Client: The target is a KTSC domain-containing protein, or possibly one domain of it. What is its binding site like for my nanobody?

Target: MPLASTPASLSAAQARAESIGYLALAYTGKRLLLQIRHSATGHYIGTADDDGPVSRESVEYFRSHQAANHALTTGRWQQRLEP

Starting nanobody: QVQLQESGGGLVQPGSSLRLSCAASGFTFDEYAMHWVRQAPGKGPEWVSIIMASGGITNYATSVKGRFSISRDNPSKTLYLQMNSLRPEDSAVYYCARAPSRYDIFIDFGGYFKYRGQGTQVTVSS

Here is the predicted structure of the unmutated complex.
């Protein structure tokens, strides 16, 4: 799935190495740190700014904050490629 | 009050085109990413396309890429979806949806699929 072909975008692998949201960067240009967020569906790895949530980066939803944090710190999660 | 109203659906034959419109009011339209989402009977919602607030960045689900084109006219607060080469599997109710907050690109079907209109039915059959 190609994202917009802007020169400022990082690859998914590069964003992961910097602990920033790949989708957040590709769609908003913002370098936002990965963090654990939650919604009615569950916990996920995502990003937020002062206005609230910006992106869900993980394919997975996790049953707890602890499970999501474990996935984030071990790298055992899959990067979403679509919003 | 956020209000979104879709129109332009109909019953068409395979290979036909349709153009959907979405009239928006009650929020600063030009500050939000907008999406098209569709839902066929007995299936969960399926993300179709996104357009960022300025209109400069767009993307599409693989199933529609090359056939569908999203656009927006910020002065008239209108979102569009041009659907070409329609197939029976495109049959669904189509919703326009606003992102939950400014700069948010995320549609959470479990919780945030509430900023949408009533939908417009597209039926593709011979």
């Amino acid at each position: 799935m190609p994202l917009a072909s802007t020169p400022a975008s990082l690859s998914a692998a590069q964003a992961r190495a910097e602990s920033i949201g790949y989708l957040a960067l590709a769609y908003t240009g913002k370098r936002l740190l990965l963090q654990i967020r939650h919604s009615a569906t569950g916990h996920y790895i995502g990003t937020a700014d002062d206005d609230g949530p910006v992106s869900r980066e993980s394919v997975e939803y996790f049953r707890s904050h602890q499970a999501a944090n474990h996935a984030l710190t071990t790298g055992r999660w899959q990067q979403r490629l679509e919003p | 009050q956020v209000q979104l109203q879709e129109s332009g659906g109909g019953l068409v034959q395979p290979g036909s085109s349709l153009r959907l419109s979405c009239a928006a009011s009650g929020f600063t339209f030009d500050e939000y990413a907008m999406h098209w989402v569709r839902q066929a009977p007995g299936k969960g919602p399926e993300w179709v396309s996104i357009i960022m607030a300025s209109g400069g960045i767009t993307n599409y689900a693989t199933s529609v890429k090359g056939r569908f084109s999203i656009s927006r006219d910020n002065p008239s607060k209108t979102l569009y979806l041009q659907m070409n080469s329609l197939r029976p599997e495109d049959s669904a109710v189509y919703y326009c949806a606003r992102a939950p907050s400014r700069y948010d690109i995320f549609i959470d079907f479990g919780g945030y699929f509430k900023y949408r209109g009533q939908g417009t039915q597209v039926t593709v059959s011979s």

Consultant: The site spans a helix bearing Tyr27, a strand around Val54, and neighboring strands and loops. Numbering runs sequentially along each chain, without an antibody scheme. Every structure and binding effect here is computed, not measured. Each variant mutates the nanobody and is compared with the template, the best design so far.

Client: What about Ser101Ile? This CDR3 serine grazes target Asp51 and Pro53.

Consultant: Predicted binding is weaker. The variant has no reliable pose, so contacts cannot explain why.

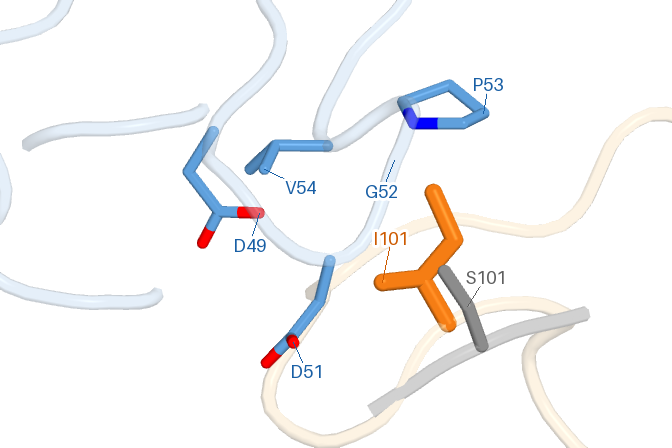
Ser101Ile overlaid on the template's pose, with the old side chain gray, the new orange, and target residues including Asp51 and Pro53 blue. Here and below, any dashes link polar atoms that lie close in one sampled model; a bond that most other predictions lack is treated as absent in the text.

Client: And Ser101Arg, Arg102Leu and Asp108Glu? Arg102 forms a salt bridge with target Asp51, and Asp108 hydrogen-bonds to target Ser39, Thr41 and Tyr61.

Consultant: The calculation strongly disfavors them. The pose is uncertain, but leucine cannot preserve that salt bridge, which may contribute.

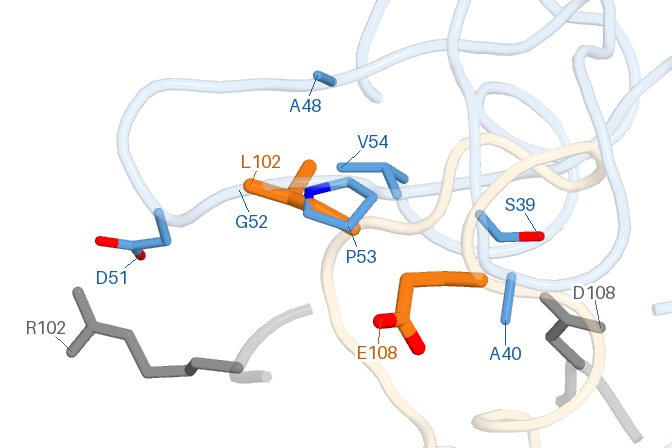
Asp108Glu and Arg102Leu on the template's pose, with target Ser39 and Asp51.

Client: Ile57Trp, where CDR2 rests against target Tyr27?

Consultant: Predicted affinity is much lower. No dependable pose emerges; tryptophan may be too bulky here.

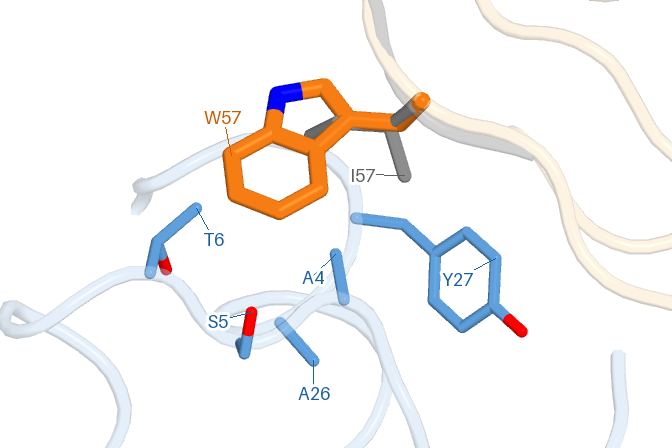
Ile57Trp on the template's pose, with target Ala4 and Tyr27.

Client: Ile57Tyr with His35Ile and Arg102His? His35, in CDR1, just brushes target Pro83.

Consultant: This is predicted to destabilize the complex. The pose is unresolved, though an aromatic at 57 is again a suspect.

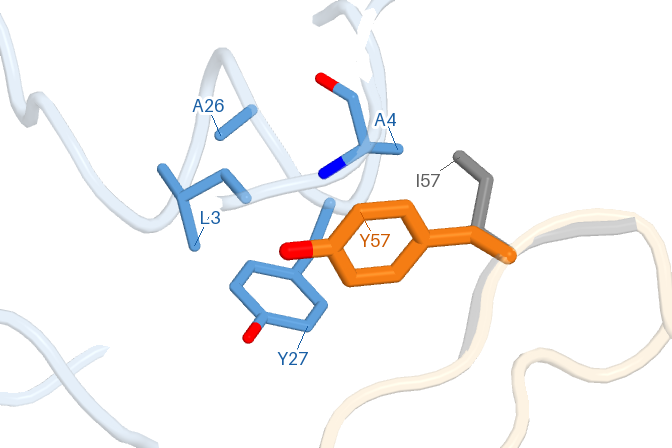
Ile57Tyr on the template's pose, with target Ala26 and Tyr27.

Client: Tyr103His? That CDR3 tyrosine lies against target Lys30.

Consultant: Predicted binding is much stronger, and this becomes the template. Histidine hydrogen-bonds to target Lys30, Asp49 and Asp51. Its compact ring, able to donate and accept hydrogen bonds, probably suits this charged patch better.

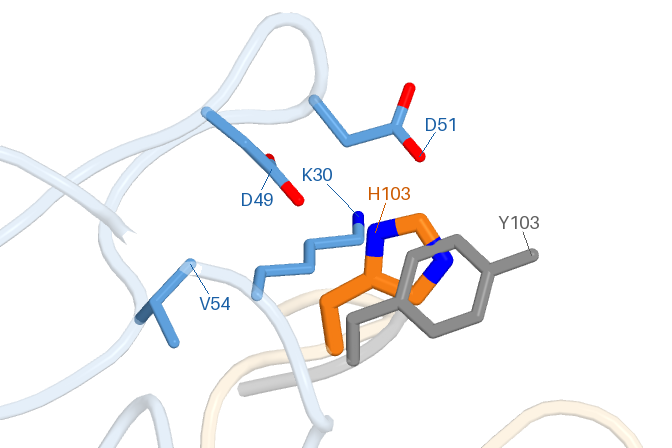
Tyr103His with target Lys30, Asp49 and Asp51.

Client: Asp104Gln? The aspartate touches target Pro53 and Val54.

Consultant: It is predicted to stabilize the complex greatly and joins the template. Glutamine keeps the Pro53 contact, while binder His103 now packs against target Asp51, and binder Phe106 against target Val54. Removing a negative charge near the target's aspartates plausibly helps.

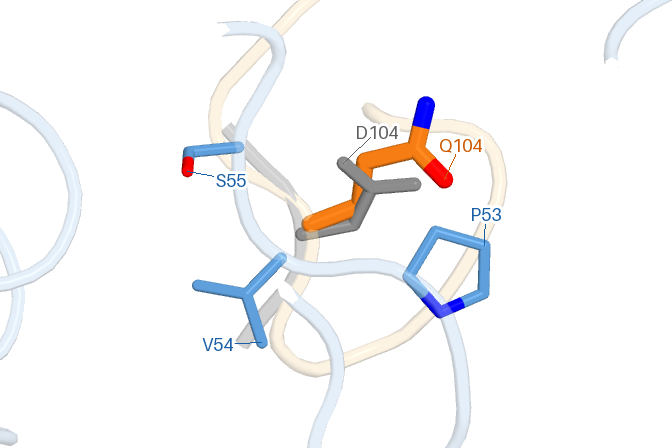
Asp104Gln with target Pro53, Val54 and Ser55.

Client: Ser101Arg, Arg102Lys and Ile105Val? Ile105 nestles against target Leu23, Tyr27, Ser55 and Pro83, and its backbone hydrogen-bonds to that of target Val54.

Consultant: Predicted affinity is far lower. Arg101 gains a salt bridge to target Asp49, but Lys102 loses target Asp51, and Val105 loses Leu23 and Pro83. The losses apparently outweigh the gain.

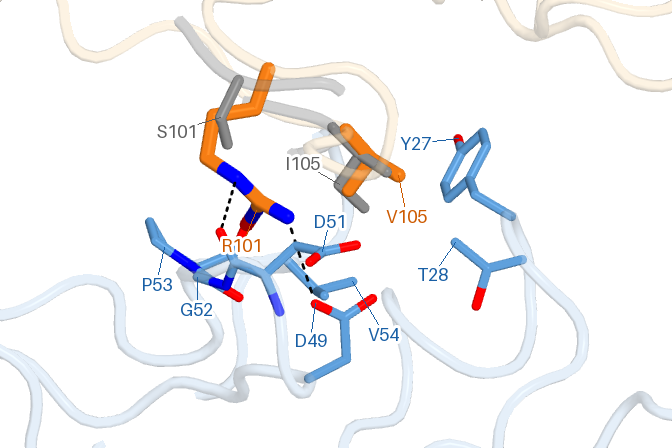
Ile105Val and Ser101Arg with target Tyr27, Asp49 and Pro53.

Client: Phe109Leu, Gly110His and Phe113Ser? Gly110 skims target Thr41, and neither phenylalanine makes lasting contact.

Consultant: They are predicted to be harmless, but the template stays. None of the new residues holds onto the target. Binder Asp108 loses its hydrogen bonds to target Ser39 and Thr41, at no evident cost.

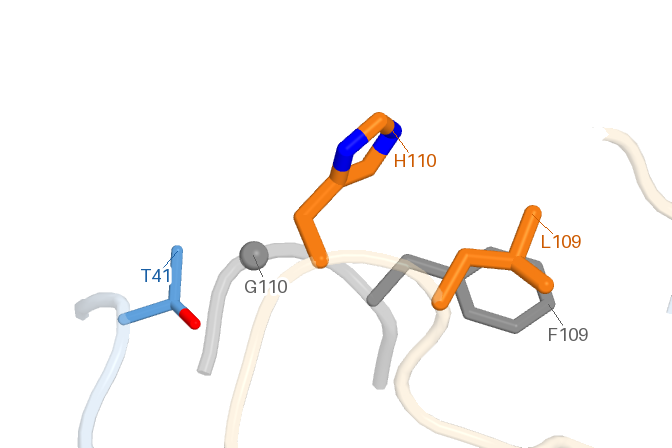
Gly110His and Phe109Leu with target Thr41.

Client: Gly110His with Arg102Lys and Gln104Leu? Gln104 sits against target Pro53.

Consultant: Predicted binding is much weaker. Leu104 touches target Pro53 and Val54, and His110 meets target Thr41, but the salt bridge from 102 disappears. That loss, or losing glutamine's polar amide, could be responsible.

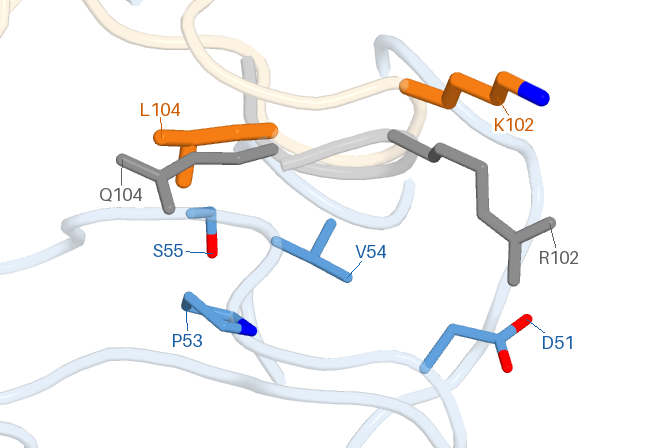
Gln104Leu and Arg102Lys with target Asp51 and Pro53.

Client: Ile105Val alone, at the contact with target Leu23, Tyr27, Ser55 and Pro83?

Consultant: The calculation disfavors it. Valine keeps the backbone hydrogen bond but no longer reaches Leu23 or Pro83, suggesting that isoleucine's extra carbon fills useful hydrophobic space.

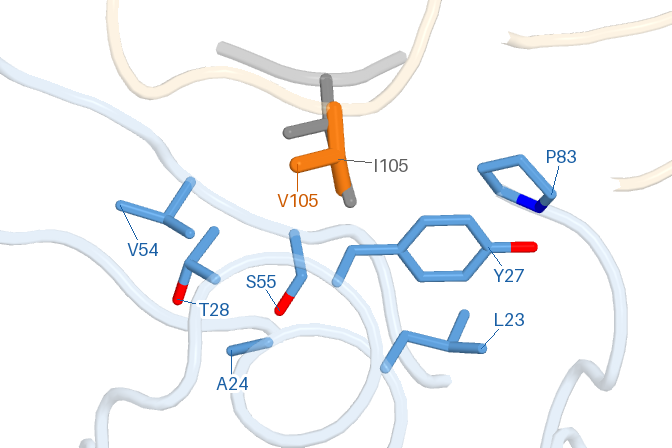
Ile105Val with target Leu23, Tyr27 and Pro83.

Client: Ile105Val with Arg102Lys and Ile107Leu? Ile107 has no stable target partner.

Consultant: Predicted affinity is lower. Leu107 finds no partner either, and the missing salt bridge and reduced packing at 105 are likely causes.

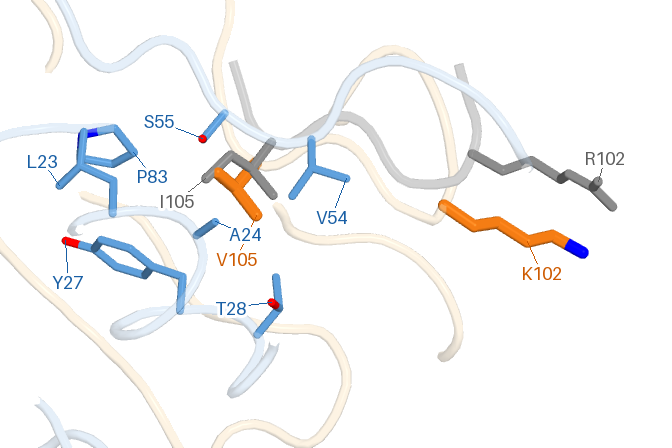
Ile105Val and Arg102Lys with target Leu23, Tyr27 and Val54.

Client: Asn59Lys, Gln104Ile and Phe106Asp? Asn59 hydrogen-bonds to target Tyr27, while Phe106 covers target Tyr44 and Pro53 through Arg56.

Consultant: These are predicted to be very harmful. There is no trustworthy pose, but replacing a broadly packed ring with a small charged group is plausibly costly.

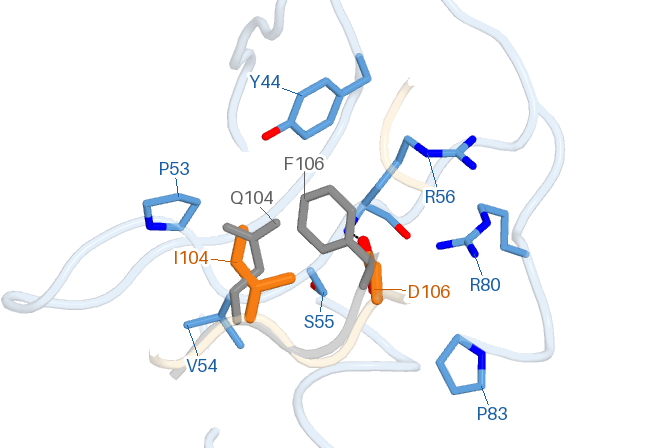
Phe106Asp and Gln104Ile on the template's pose, with target Tyr44, Pro53 and Arg56.

Client: Gln104Glu, Phe109Arg and Gly111Glu? Gly111 lightly contacts target Ala40 and Thr41.

Consultant: The calculation heavily disfavors this variant. Glu104 still touches target Pro53, Arg109 reaches target Tyr61, and Glu111 makes no lasting contact. Restoring negative charge at 104 may be the problem.

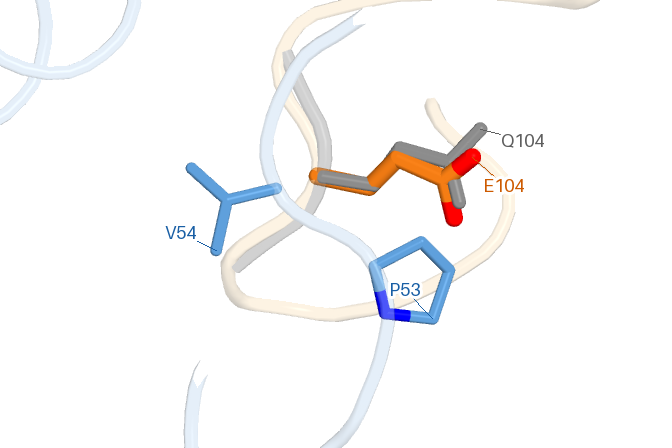
Gln104Glu with target Pro53 and Val54.

Client: Ala99Thr, Gln104Glu and Ile105Val? Ala99 has no regular contact with the target.

Consultant: Predicted binding is far weaker. Thr99 adds no contact, and Val105 again loses packing. The drop exceeds that for valine alone, consistent with an acid being unwelcome at 104.

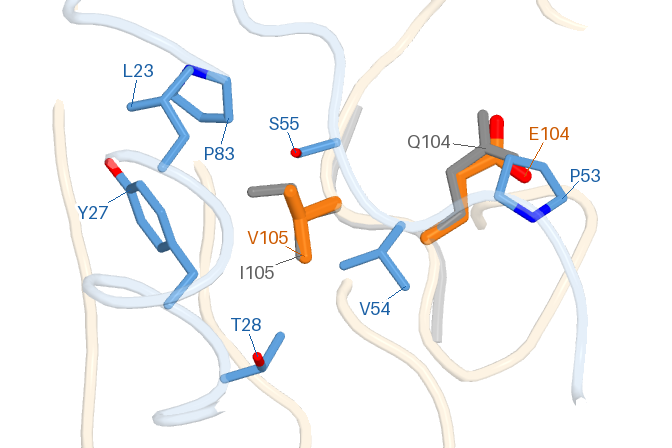
Ile105Val and Gln104Glu with target Leu23, Tyr27 and Pro53.

Client: Lys114Asp, at a CDR3 position without a steady target partner?

Consultant: Predicted affinity is essentially unchanged, so the template stays. Aspartate also engages nothing, probably explaining why the charge reversal is tolerated.

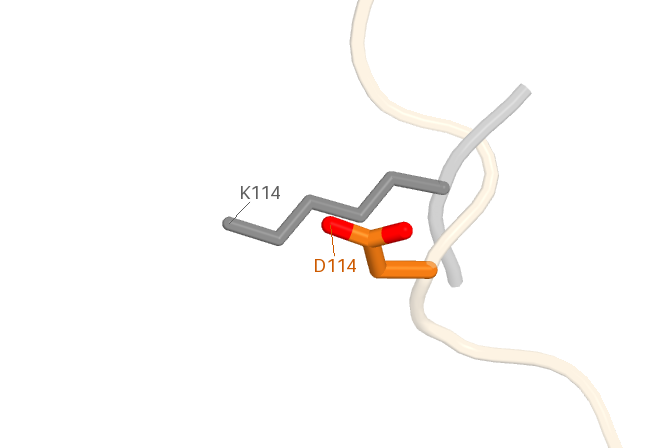
Lys114Asp, with no target residue near enough to draw.

Client: Ala99Pro, Pro100Lys and Gly111Glu? The first two lack lasting contacts, while Gly111 grazes target Ala40 and Thr41.

Consultant: The calculation favors this variant, and all three mutations enter the template. Glu111 packs against target Ala40, and binder Ser101 settles onto target Pro53. Pro99 and Lys100 remain unengaged, though moving the proline may reshape the loop. No single mutation can take the credit.

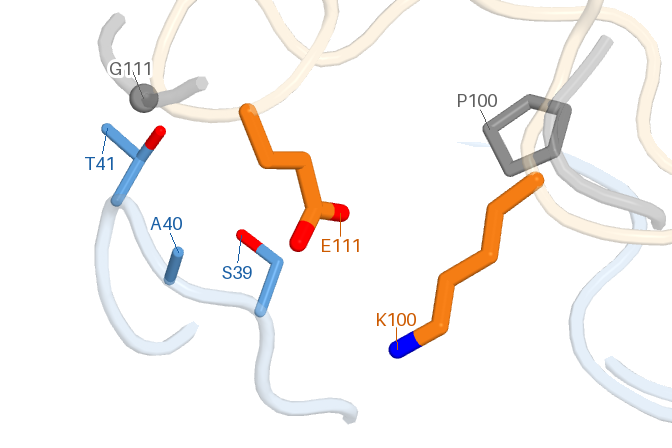
Gly111Glu and Pro100Lys with target Ser39, Ala40 and Thr41.

Client: Gln104Trp, at the contact with target Pro53?

Consultant: It is predicted to destabilize the complex severely. Tryptophan still touches Pro53, but binder Ser101 loses its packing there, Arg102 its salt bridge, and His103 its hydrogen bond to target Asp49. The large ring seems to dislodge its neighbors.

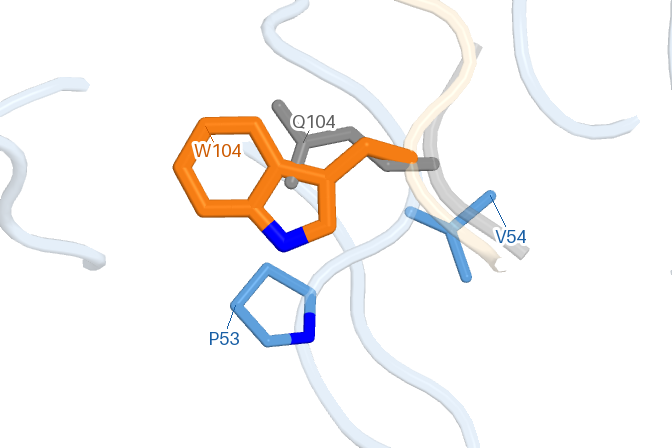
Gln104Trp with target Pro53 and Val54.

Client: Gln104Trp with Met52Phe and Asp108Thr? Met52 leans on target Tyr27, and Asp108 bonds to target Ser39, Thr41 and Tyr61.

Consultant: Predicted affinity is much lower, and the pose is unreliable. Trp104 could account for that, so the other mutations cannot be judged.

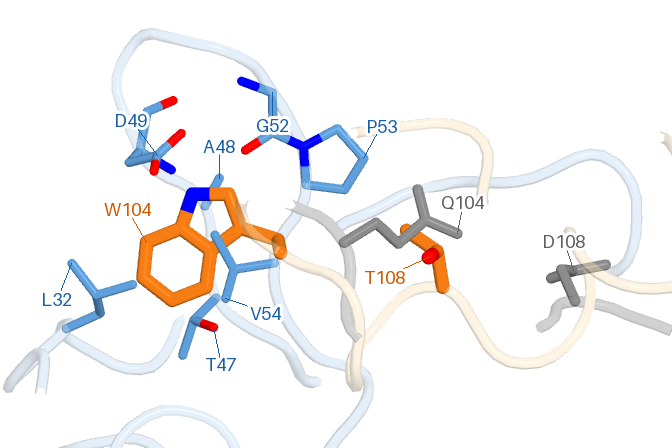
Gln104Trp and Asp108Thr on the template's pose, with target Asp49, Pro53 and Val54.

Client: Glu111Asp, shortening the side chain against target Ala40?

Consultant: Predicted binding is about the same, and the template keeps glutamate. Aspartate retains the Ala40 contact, which may suffice, although binder Asp108 loses its hydrogen bond to target Tyr61.

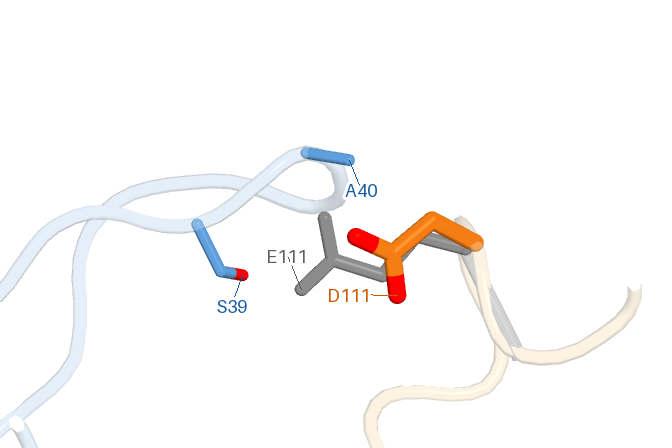
Glu111Asp with target Ser39 and Ala40.

Client: Which design comes out best overall?

Consultant: The one carrying Ala99Pro, Pro100Lys, Tyr103His, Asp104Gln and Gly111Glu. Its predicted binding is far stronger than the starting nanobody's, and its interface is modelled with confidence.

Its sequence: QVQLQESGGGLVQPGSSLRLSCAASGFTFDEYAMHWVRQAPGKGPEWVSIIMASGGITNYATSVKGRFSISRDNPSKTLYLQMNSLRPEDSAVYYCARPKSRHQIFIDFGEYFKYRGQGTQVTVSS

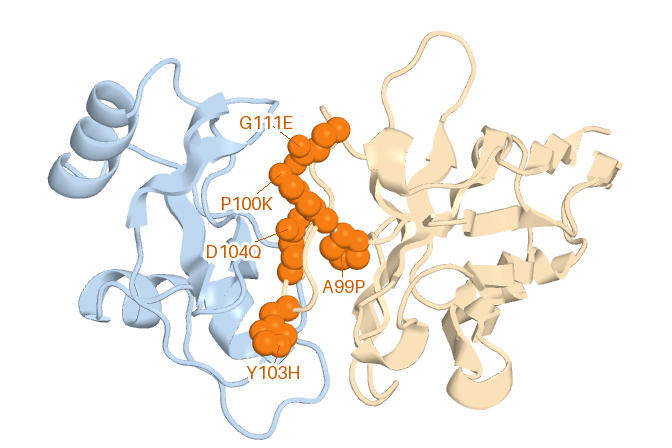
The final complex, with the target pale blue, the binder pale orange, and side chains that differ from the start as orange spheres.

Client: What does this target want from a binder?

Consultant: The predictions favor a CDR3 with a hydrophobic center and polar flanks. Binder Ile105 pairs with the backbone of target Val54 and reaches target Leu23 and Pro83, while binder Phe106 covers the strand. Facing target Asp49 and Asp51, they favor arginine at 102 and histidine at 103, with neutral glutamine alongside at 104. Single mutations give the clearest support at 103, 104 and 105.

Around that center, binder Ile50, Met52, Ile57 and Asn59 gather at target Tyr27, and framework Trp47 rests on target Glu82 and Pro83. Binder Asp108 supplies hydrogen bonds, though some appear dispensable, and either acid serves at 111.

The predictions argue against an acid or tryptophan at 104, valine at 105, tryptophan at 57 and isoleucine at 101. Replacing Arg102 or Phe106 also looks risky, although that evidence comes only from combined mutations.